Designing a minibinder against a CheX-like protein

The target is a chemotaxis phosphatase CheX-like domain-containing protein from Pirellulaceae, and the sequence shown may be just one domain of it. The binding site spans several strands and neighbouring loops, where glycines and serines lie among hydrophobic and charged side chains.

Target sequence: MSRPAIEVIDEEFSNAISELFDFYCDSEIQPKIMTRRESAELLHCEADACCTNKEMVTSSIGICGSGLRCSIGLLTHAQTISKLCQGSAQCPTDWAGELANQLAGRFKNRIAAYDVSCQMGLPVSVRGLQLGFTTGCDQQTIQAVRLDFGVVIVLLHVNVDPALSWEHHPDLVSADEGSLHFF

Starting binder, 66 residues: MLEQEIKAKITQEGDKLKAKIIFIWQDEDGETFYHTITLIFNAEDPKAKEIIEDLKEKADEVEYER

In silico complex, binder last:
């Protein structure tokens, strides 16, 4: 049975977020994937963030193919991503890029089950400071992940034909999973 | 292969800076897609100049508005 591509994207992107953070969090750290409403409320109530200009990192990675074009973004405090990835050997911008790359890869693998073939770009990262932030909400969705030691904001902008439908093929596996090592 | 571009627009409103960052991706057919994040911070923060300089190095285009 085929489904609207946008519906599959929404579901499998959320699943990819859960999979990624379950990987980085052990059994004592329980990531909470916030709803879009909760995430929007978090953005509205950024009053405590206004108390400090803490160093932030943001990263982006693009995915395209099979009628899909999407841009995935991450936004978080430098200390949050350092704790999540336990990465004293890498700087926060490198980890932000790596995490974006892994999220995109997990998403790509999940939609491969719908016979969707796509290519990933290389991640890019930028440093920042934050009292608050805004997004282009009309063209982007926001999903926050709450951790014991901070929050990671995940951004998704999707450009897909609204008439596009995908069919699930449960016997398919990602063709690129074993061959992509250091993109 | 996806190509990437970063554009930035920096605006000062009173004692606050807004850095609008646009992450742009282009596919092989020349079609573009992007997302945008605007960071808001105190213009007087000692790190603000350092972060702005880092952004200037990363971004392909930087625009200043009053």
């Amino acid at each position: 049975m085929s489904r609207p591509a946008i519906e599959v994207i929404d579901e499998e992107f959320s699943n990819a977020i859960s999979e990624l953070f379950d990987f980085y969090c052990d059994s004592e750290i329980q990531p909470k994937i916030m709803t879009r409403r909760e995430s929007a409320e978090l953005l509205h109530c950024e009053a405590d963030a206004c108390c400090t200009n803490k160093e932030m990192v943001t990263s982006s990675i693009g995915i395209c193919g099979s009628g899909l074009r999407c841009s995935i973004g991450l936004l978080t405090h430098a200390q949050t991503i350092s704790k999540l990835c336990q990465g004293s050997a890498q700087c926060p911008t490198d980890w932000a890029g790596e995490l974006a790359n892994q999220l995109a890869g997990r998403f790509k693998n999940r939609i491969a089950a719908y016979d969707v073939s796509c290519q990933m770009g290389l991640p890019v990262s930028v440093r920042g400071l934050q009292l608050g932030f805004t997004t282009g909400c009309d063209q982007q969705t926001i999903q926050a992940v709450r951790l014991d030691f901070g929050v990671v904001i995940v951004l998704l902008h999707v450009n897909v034909d609204p008439a596009l439908s995908w069919e699930h093929h449960p016997d398919l596996v990602s063709a690129d999973e074993g061959s992509l090592h250091f993109f | 292969m996806l190509e990437q571009e970063i554009k930035a627009k920096i605006t000062q409103e009173g004692d606050k800076l807004k850095a609008k960052i646009i992450f742009i991706w282009q596919d092989e057919d020349g079609e573009t897609f992007y997302h945008t994040i605007t960071l808001i911070f105190n213009a007087e923060d000692p790190k603000a100049k350092e972060i702005i300089e880092d952004l200037k190095e990363k971004a392909d285009e930087v625009e200043y508005e009053r």

All structures and binding effects here come from computation, not measurement.

The binder meets the site with three strands, a helix and nearby loops. Each round tests one binder mutation against the reference, meaning the best design so far.

Round 1. Ala48, in the binder's helix, only grazes target Leu129. Is Ala48 to Gln predicted to damage binding?

Result: It is; predicted binding suffers badly, and alanine stays. Glutamine packs against Leu129, but binder Phe33 loses contact with target Gly62 and Ile63, and binder Asp45 stops packing on target Asn53. The longer side chain may shift the binder's seating.

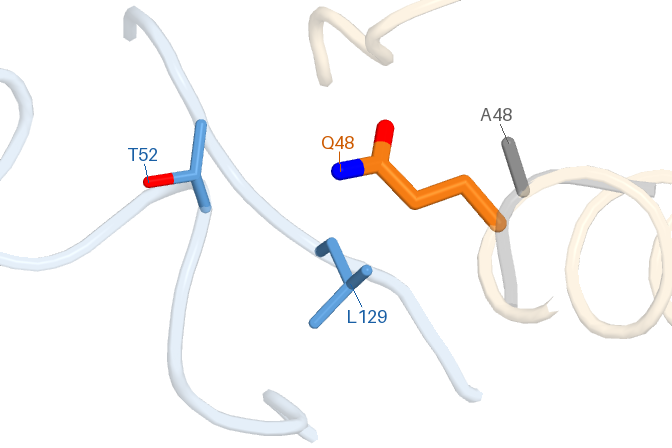
Binder Ala48 (gray) to Gln (orange), with target Thr52 and Leu129 in blue. The close-ups each come from a single predicted structure, whose polar contacts are dashed; the text goes by what most predictions agree on, which may be fewer bonds.

Round 2. Ile21, on the binder's second strand, makes marginal contact with target Val126. Does Ile21 to Met make this a better binder in the model?

Result: No, a far worse one by prediction, so isoleucine is retained. Methionine also only brushes Val126, while binder Phe23 comes away from target Thr58 and Val126. The mutation perhaps disturbs the packing that positions this strand.

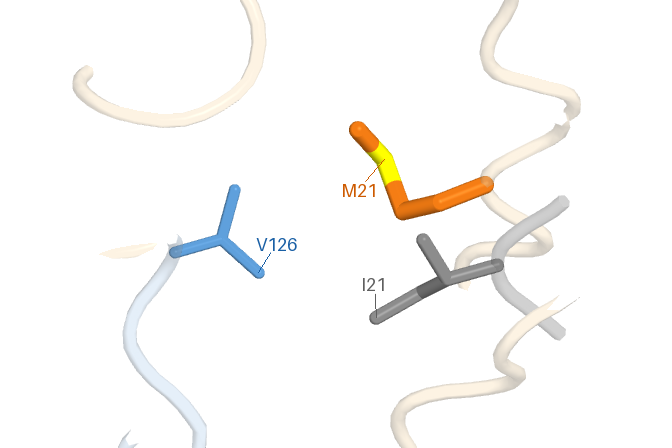
Binder Ile21 to Met, beside target Val126.

Round 3. Return to the binder's helical Ala48, at the edge of target Leu129. How does Ala48 to Ser affect the computed thermodynamic favourability of binding?

Result: Computed favourability goes down sharply, and the reference stands. Serine's contact with Leu129 is just as faint, and binder Trp25 loses its hydrogen bond to target Ser60. With a small and a large polar replacement both faring poorly, polarity may matter here as much as size.

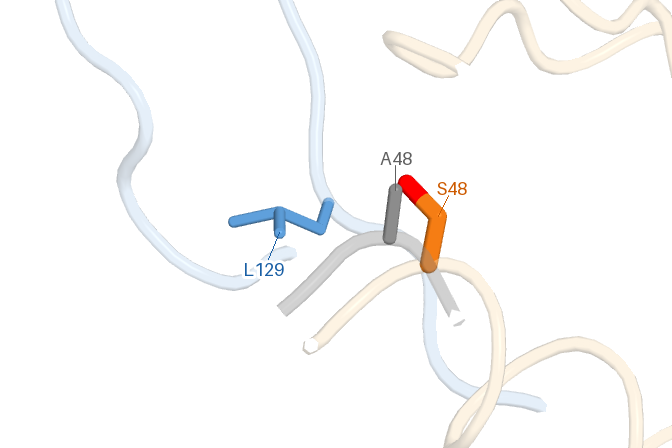
Binder Ala48 to Ser, beside target Leu129.

Round 4. Ile37, on the binder's third strand, rests against target Leu75 and Leu155. Would you classify predicted binding after Ile37 to Ser as increased, decreased or unchanged?

Result: Greatly decreased in the prediction, so the mutation is dropped. Serine leaves both leucines and scarcely reaches target Gly132. A small polar group probably leaves this hydrophobic patch poorly covered.

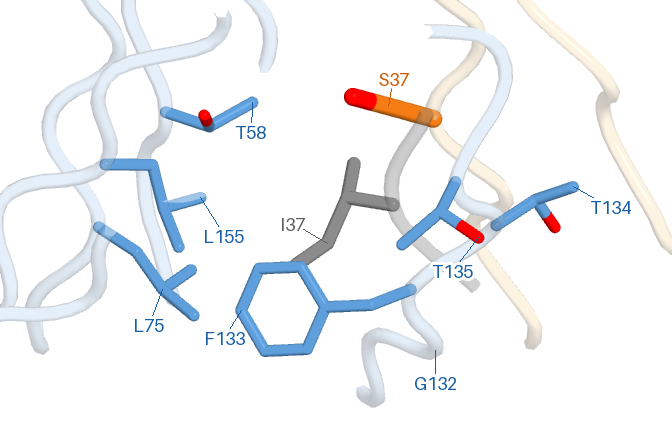
Binder Ile37 to Ser, with target residues including Leu75, Gly132 and Leu155.

Round 5. Glu28 sits in a binder loop, just within reach of target Gln119. Does Glu28 to Leu reduce the modelled affinity?

Result: Yes, modelled affinity seems to fall steeply, and glutamate stays. Leucine engages Gln119 no more closely, while binder Phe23 and Trp25 lose some of their contacts. The local contacts do not explain so large a drop.

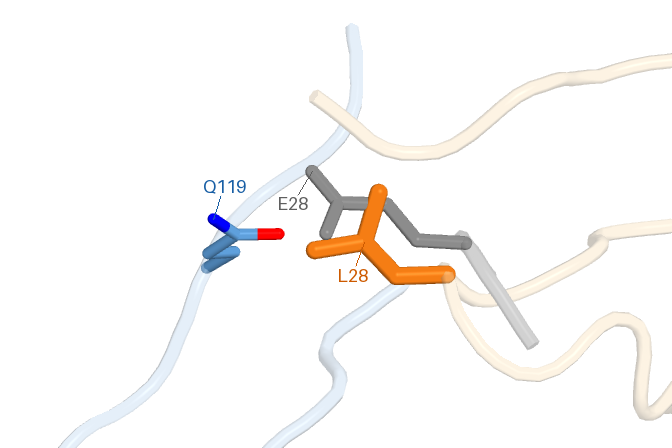
Binder Glu28 to Leu, near target Gln119.

Round 6. Asp27, on the binder's second strand, forms a salt bridge with target Arg69. Should we expect Asp27 to Trp to damage binding?

Result: We should; predicted binding suffers heavily, and aspartate is kept. Tryptophan lies against target Cys64, Gly65 and Gln119, but the salt bridge is gone and binder Phe23 loses some packing. The added surface apparently cannot make up for those losses.

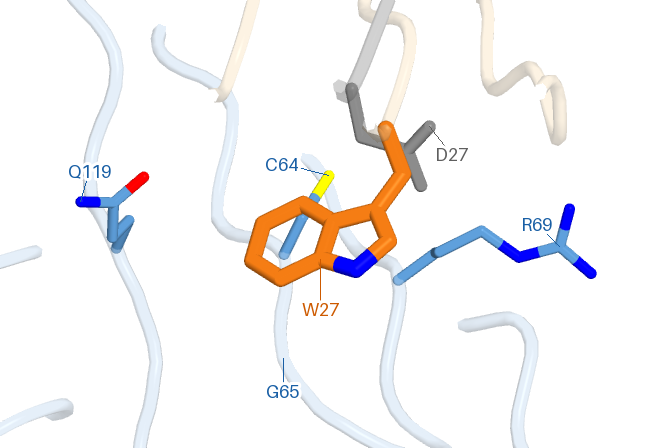
Binder Asp27 to Trp, with target Cys64, Gly65, Arg69 and Gln119.

Round 7. Consider again the binder's third-strand Ile37, against target Leu75 and Leu155. Does Ile37 to Phe give a better predicted binder?

Result: No, it is predicted to be much worse, and the reference holds. The ring trades the leucines for target Thr58, Ser60, Val126 and Phe133. Hydrophobicity alone seems insufficient here, which suggests that shape matters too.

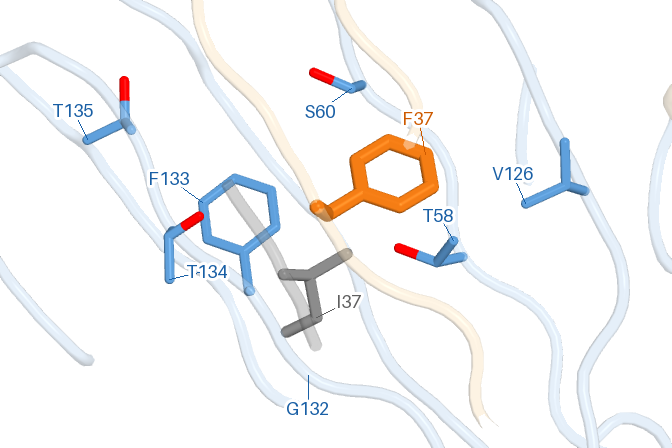
Binder Ile37 to Phe, with target residues including Thr58, Ser60, Val126 and Phe133.

Round 8. Phe41, farther along the binder's third strand, leans on target Leu129. How is the computed favourability of binding affected by Phe41 to Leu?

Result: It goes down by a wide margin in the calculation, so phenylalanine remains. Leucine still meets Leu129, but nearby binder Asp45 no longer packs against target Asn53. The larger, flat ring may support this end of the interface in a way leucine cannot.

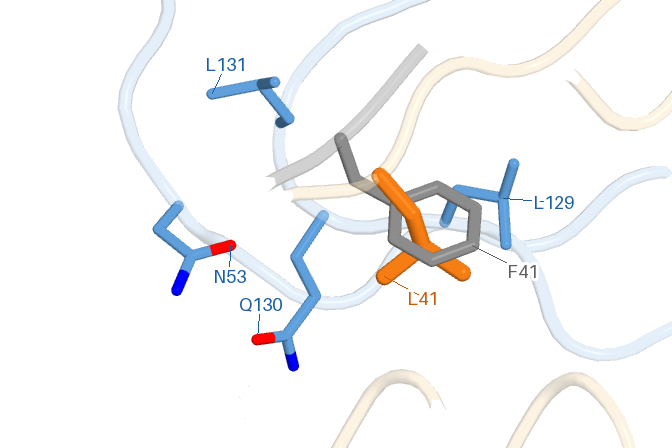
Binder Phe41 to Leu, with target Asn53, Leu129, Gln130 and Leu131.

Round 9. Leu39, also on the binder's third strand, lies against target Gly128. After Leu39 to Met, is predicted binding increased, decreased or unchanged?

Result: Predicted binding is increased, and the Met39 design becomes the reference. Methionine contacts the same glycine, with nothing gained or lost elsewhere, so the contacts offer no explanation. Glycine leaves the target's backbone exposed, and a flexible, unbranched side chain may settle over it more comfortably.

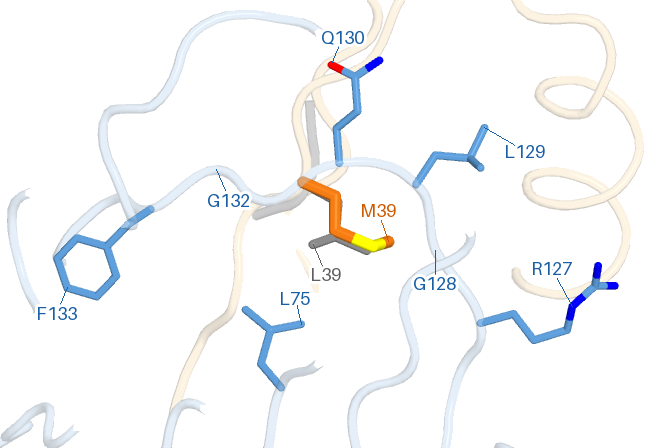
Binder Leu39 to Met, with target residues including Leu75, Gly128 and Phe133.

Round 10. Leu2, in the binder's opening loop, covers target Gly62, Ile63, Cys64, Met120 and Gly121. Does Leu2 to Ile reduce the expected affinity?

Result: Yes, expected affinity seems to decrease greatly, and leucine stays. Isoleucine keeps all those partners except Gly62, and binder Trp25 loses its hydrogen bond to target Ser60. Branching closer to the backbone may spoil the fit even though the size is the same.

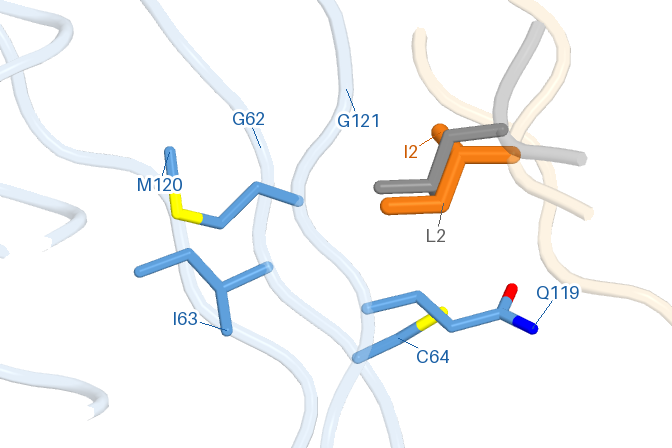
Binder Leu2 to Ile, with target Gly62 through Cys64 and Gln119 through Gly121.

Round 11. In the reference, the binder's third-strand Phe33 touches target Gly62, Cys64, Arg69 and Cys70. Does Phe33 to Trp damage modelled binding?

Result: It does; modelled binding suffers, though less than in the earlier setbacks, and the mutation is discarded. Tryptophan adds a hydrogen bond to the backbone of Cys70 but gives up Gly62. The bulkier ring probably fits less well, outweighing the new bond.

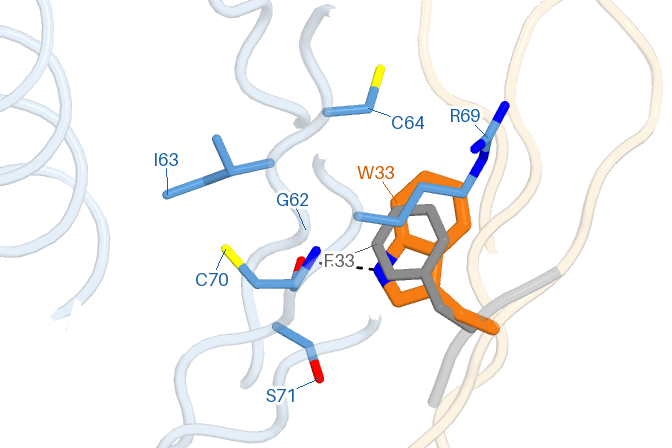
Binder Phe33 to Trp, with target residues including Gly62, Cys64, Arg69 and Cys70.

Round 12. Ile51, in the binder's helix, sits against target Arg127, Gly128 and Leu129. Is Ile51 to Tyr predicted to make a better binder?

Result: No, the prediction is a far worse one, so isoleucine is kept. Tyrosine retains that packing and hydrogen-bonds to target Glu55, but binder Lys47 loses its salt bridge to the same glutamate. The new bond may displace a more valuable interaction.

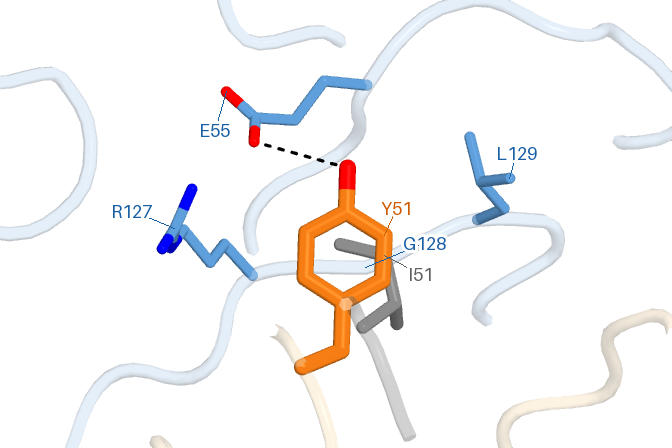
Binder Ile51 to Tyr, with target Glu55, Arg127, Gly128 and Leu129.

Round 13. Ile40, on the binder's third strand, contacts target Gly132. What does Ile40 to Ala do to the computed favourability of binding?

Result: Computed favourability goes down steeply, and the reference is unchanged. Alanine only skims target Leu129 and Gln130. Contacts rearrange along the strand: some appear, but binder Thr36 loses a backbone hydrogen bond to target Gln140, and binder Ile37 leaves target Leu155. Isoleucine's bulk likely helps hold the strand in place.

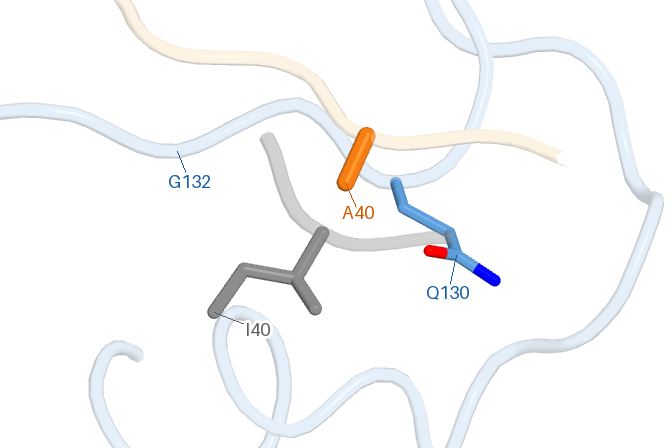
Binder Ile40 to Ala, with target Gln130 and Gly132.

Round 14. In the current reference, the binder's third-strand Ile37 packs against target Leu155. Would you class predicted binding after Ile37 to Met as increased, decreased or unchanged?

Result: Predicted binding is strongly decreased, and isoleucine stays. Methionine contacts target Thr58 instead. Serine, phenylalanine and methionine all lose Leu155, suggesting that isoleucine's compact, branched shape suits this spot.

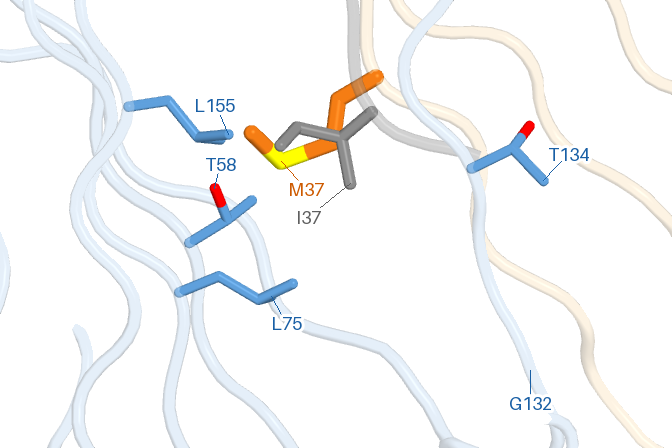
Binder Ile37 to Met, with target residues including Thr58, Leu75 and Leu155.

Round 15. Asp54, in the binder's helix, makes a salt bridge with target Arg127. Does Asp54 to His reduce the predicted affinity?

Result: No, predicted affinity seems to increase, and His54 joins Met39 in the reference. Histidine packs against target Val126 and Arg127 and hydrogen-bonds to that arginine's backbone. Binder Lys47 also no longer sits close to the like-charged Arg127. The old salt bridge may be dispensable because binder Glu50 still pairs with this arginine.

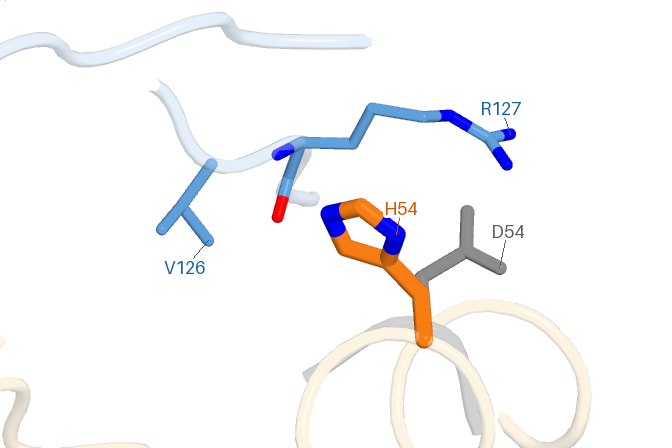
Binder Asp54 to His, with target Val126 and Arg127.

The best design overall carries Leu39 to Met and Asp54 to His. It is predicted to bind far better than the starting design, and its interface is modelled with confidence.

Final binder: MLEQEIKAKITQEGDKLKAKIIFIWQDEDGETFYHTITMIFNAEDPKAKEIIEHLKEKADEVEYER

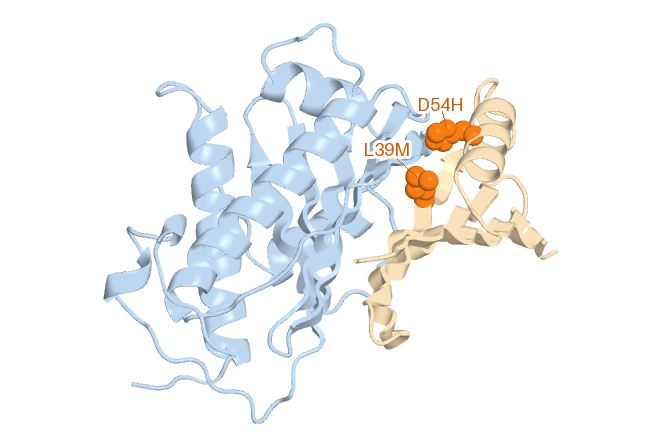
The final complex, with the target pale blue, the binder pale orange, and the mutated binder side chains Met39 and His54 as orange spheres.

What, then, does this target want from a binder? Across the target's strands, the predictions favour closely fitted hydrophobic side chains: leucine at binder position 2, phenylalanine at 33 and isoleucine at 37. Binder Phe23, Trp25 and His35 also cover this face. They are untested by mutation, but many poorer designs lose contacts made by the first two.

Along target Val126 through Gly132, the predictions favour a flexible Met39 on the binder, bulky Ile40 and Phe41, small nonpolar Ala48, aliphatic Ile51, and a His54 that combines packing with a backbone hydrogen bond. The favoured design also keeps salt bridges from binder Asp27, Lys47 and Glu50 to target Arg69, Glu55 and Arg127, respectively.

The predictions argue against polar replacements at binder positions 37 and 48, oversized rings at 27, 33, 37 and 51, and smaller side chains at 40 and 41. They also favour keeping binder Ile21 and Glu28, since a residue with little target contact is not necessarily free to change.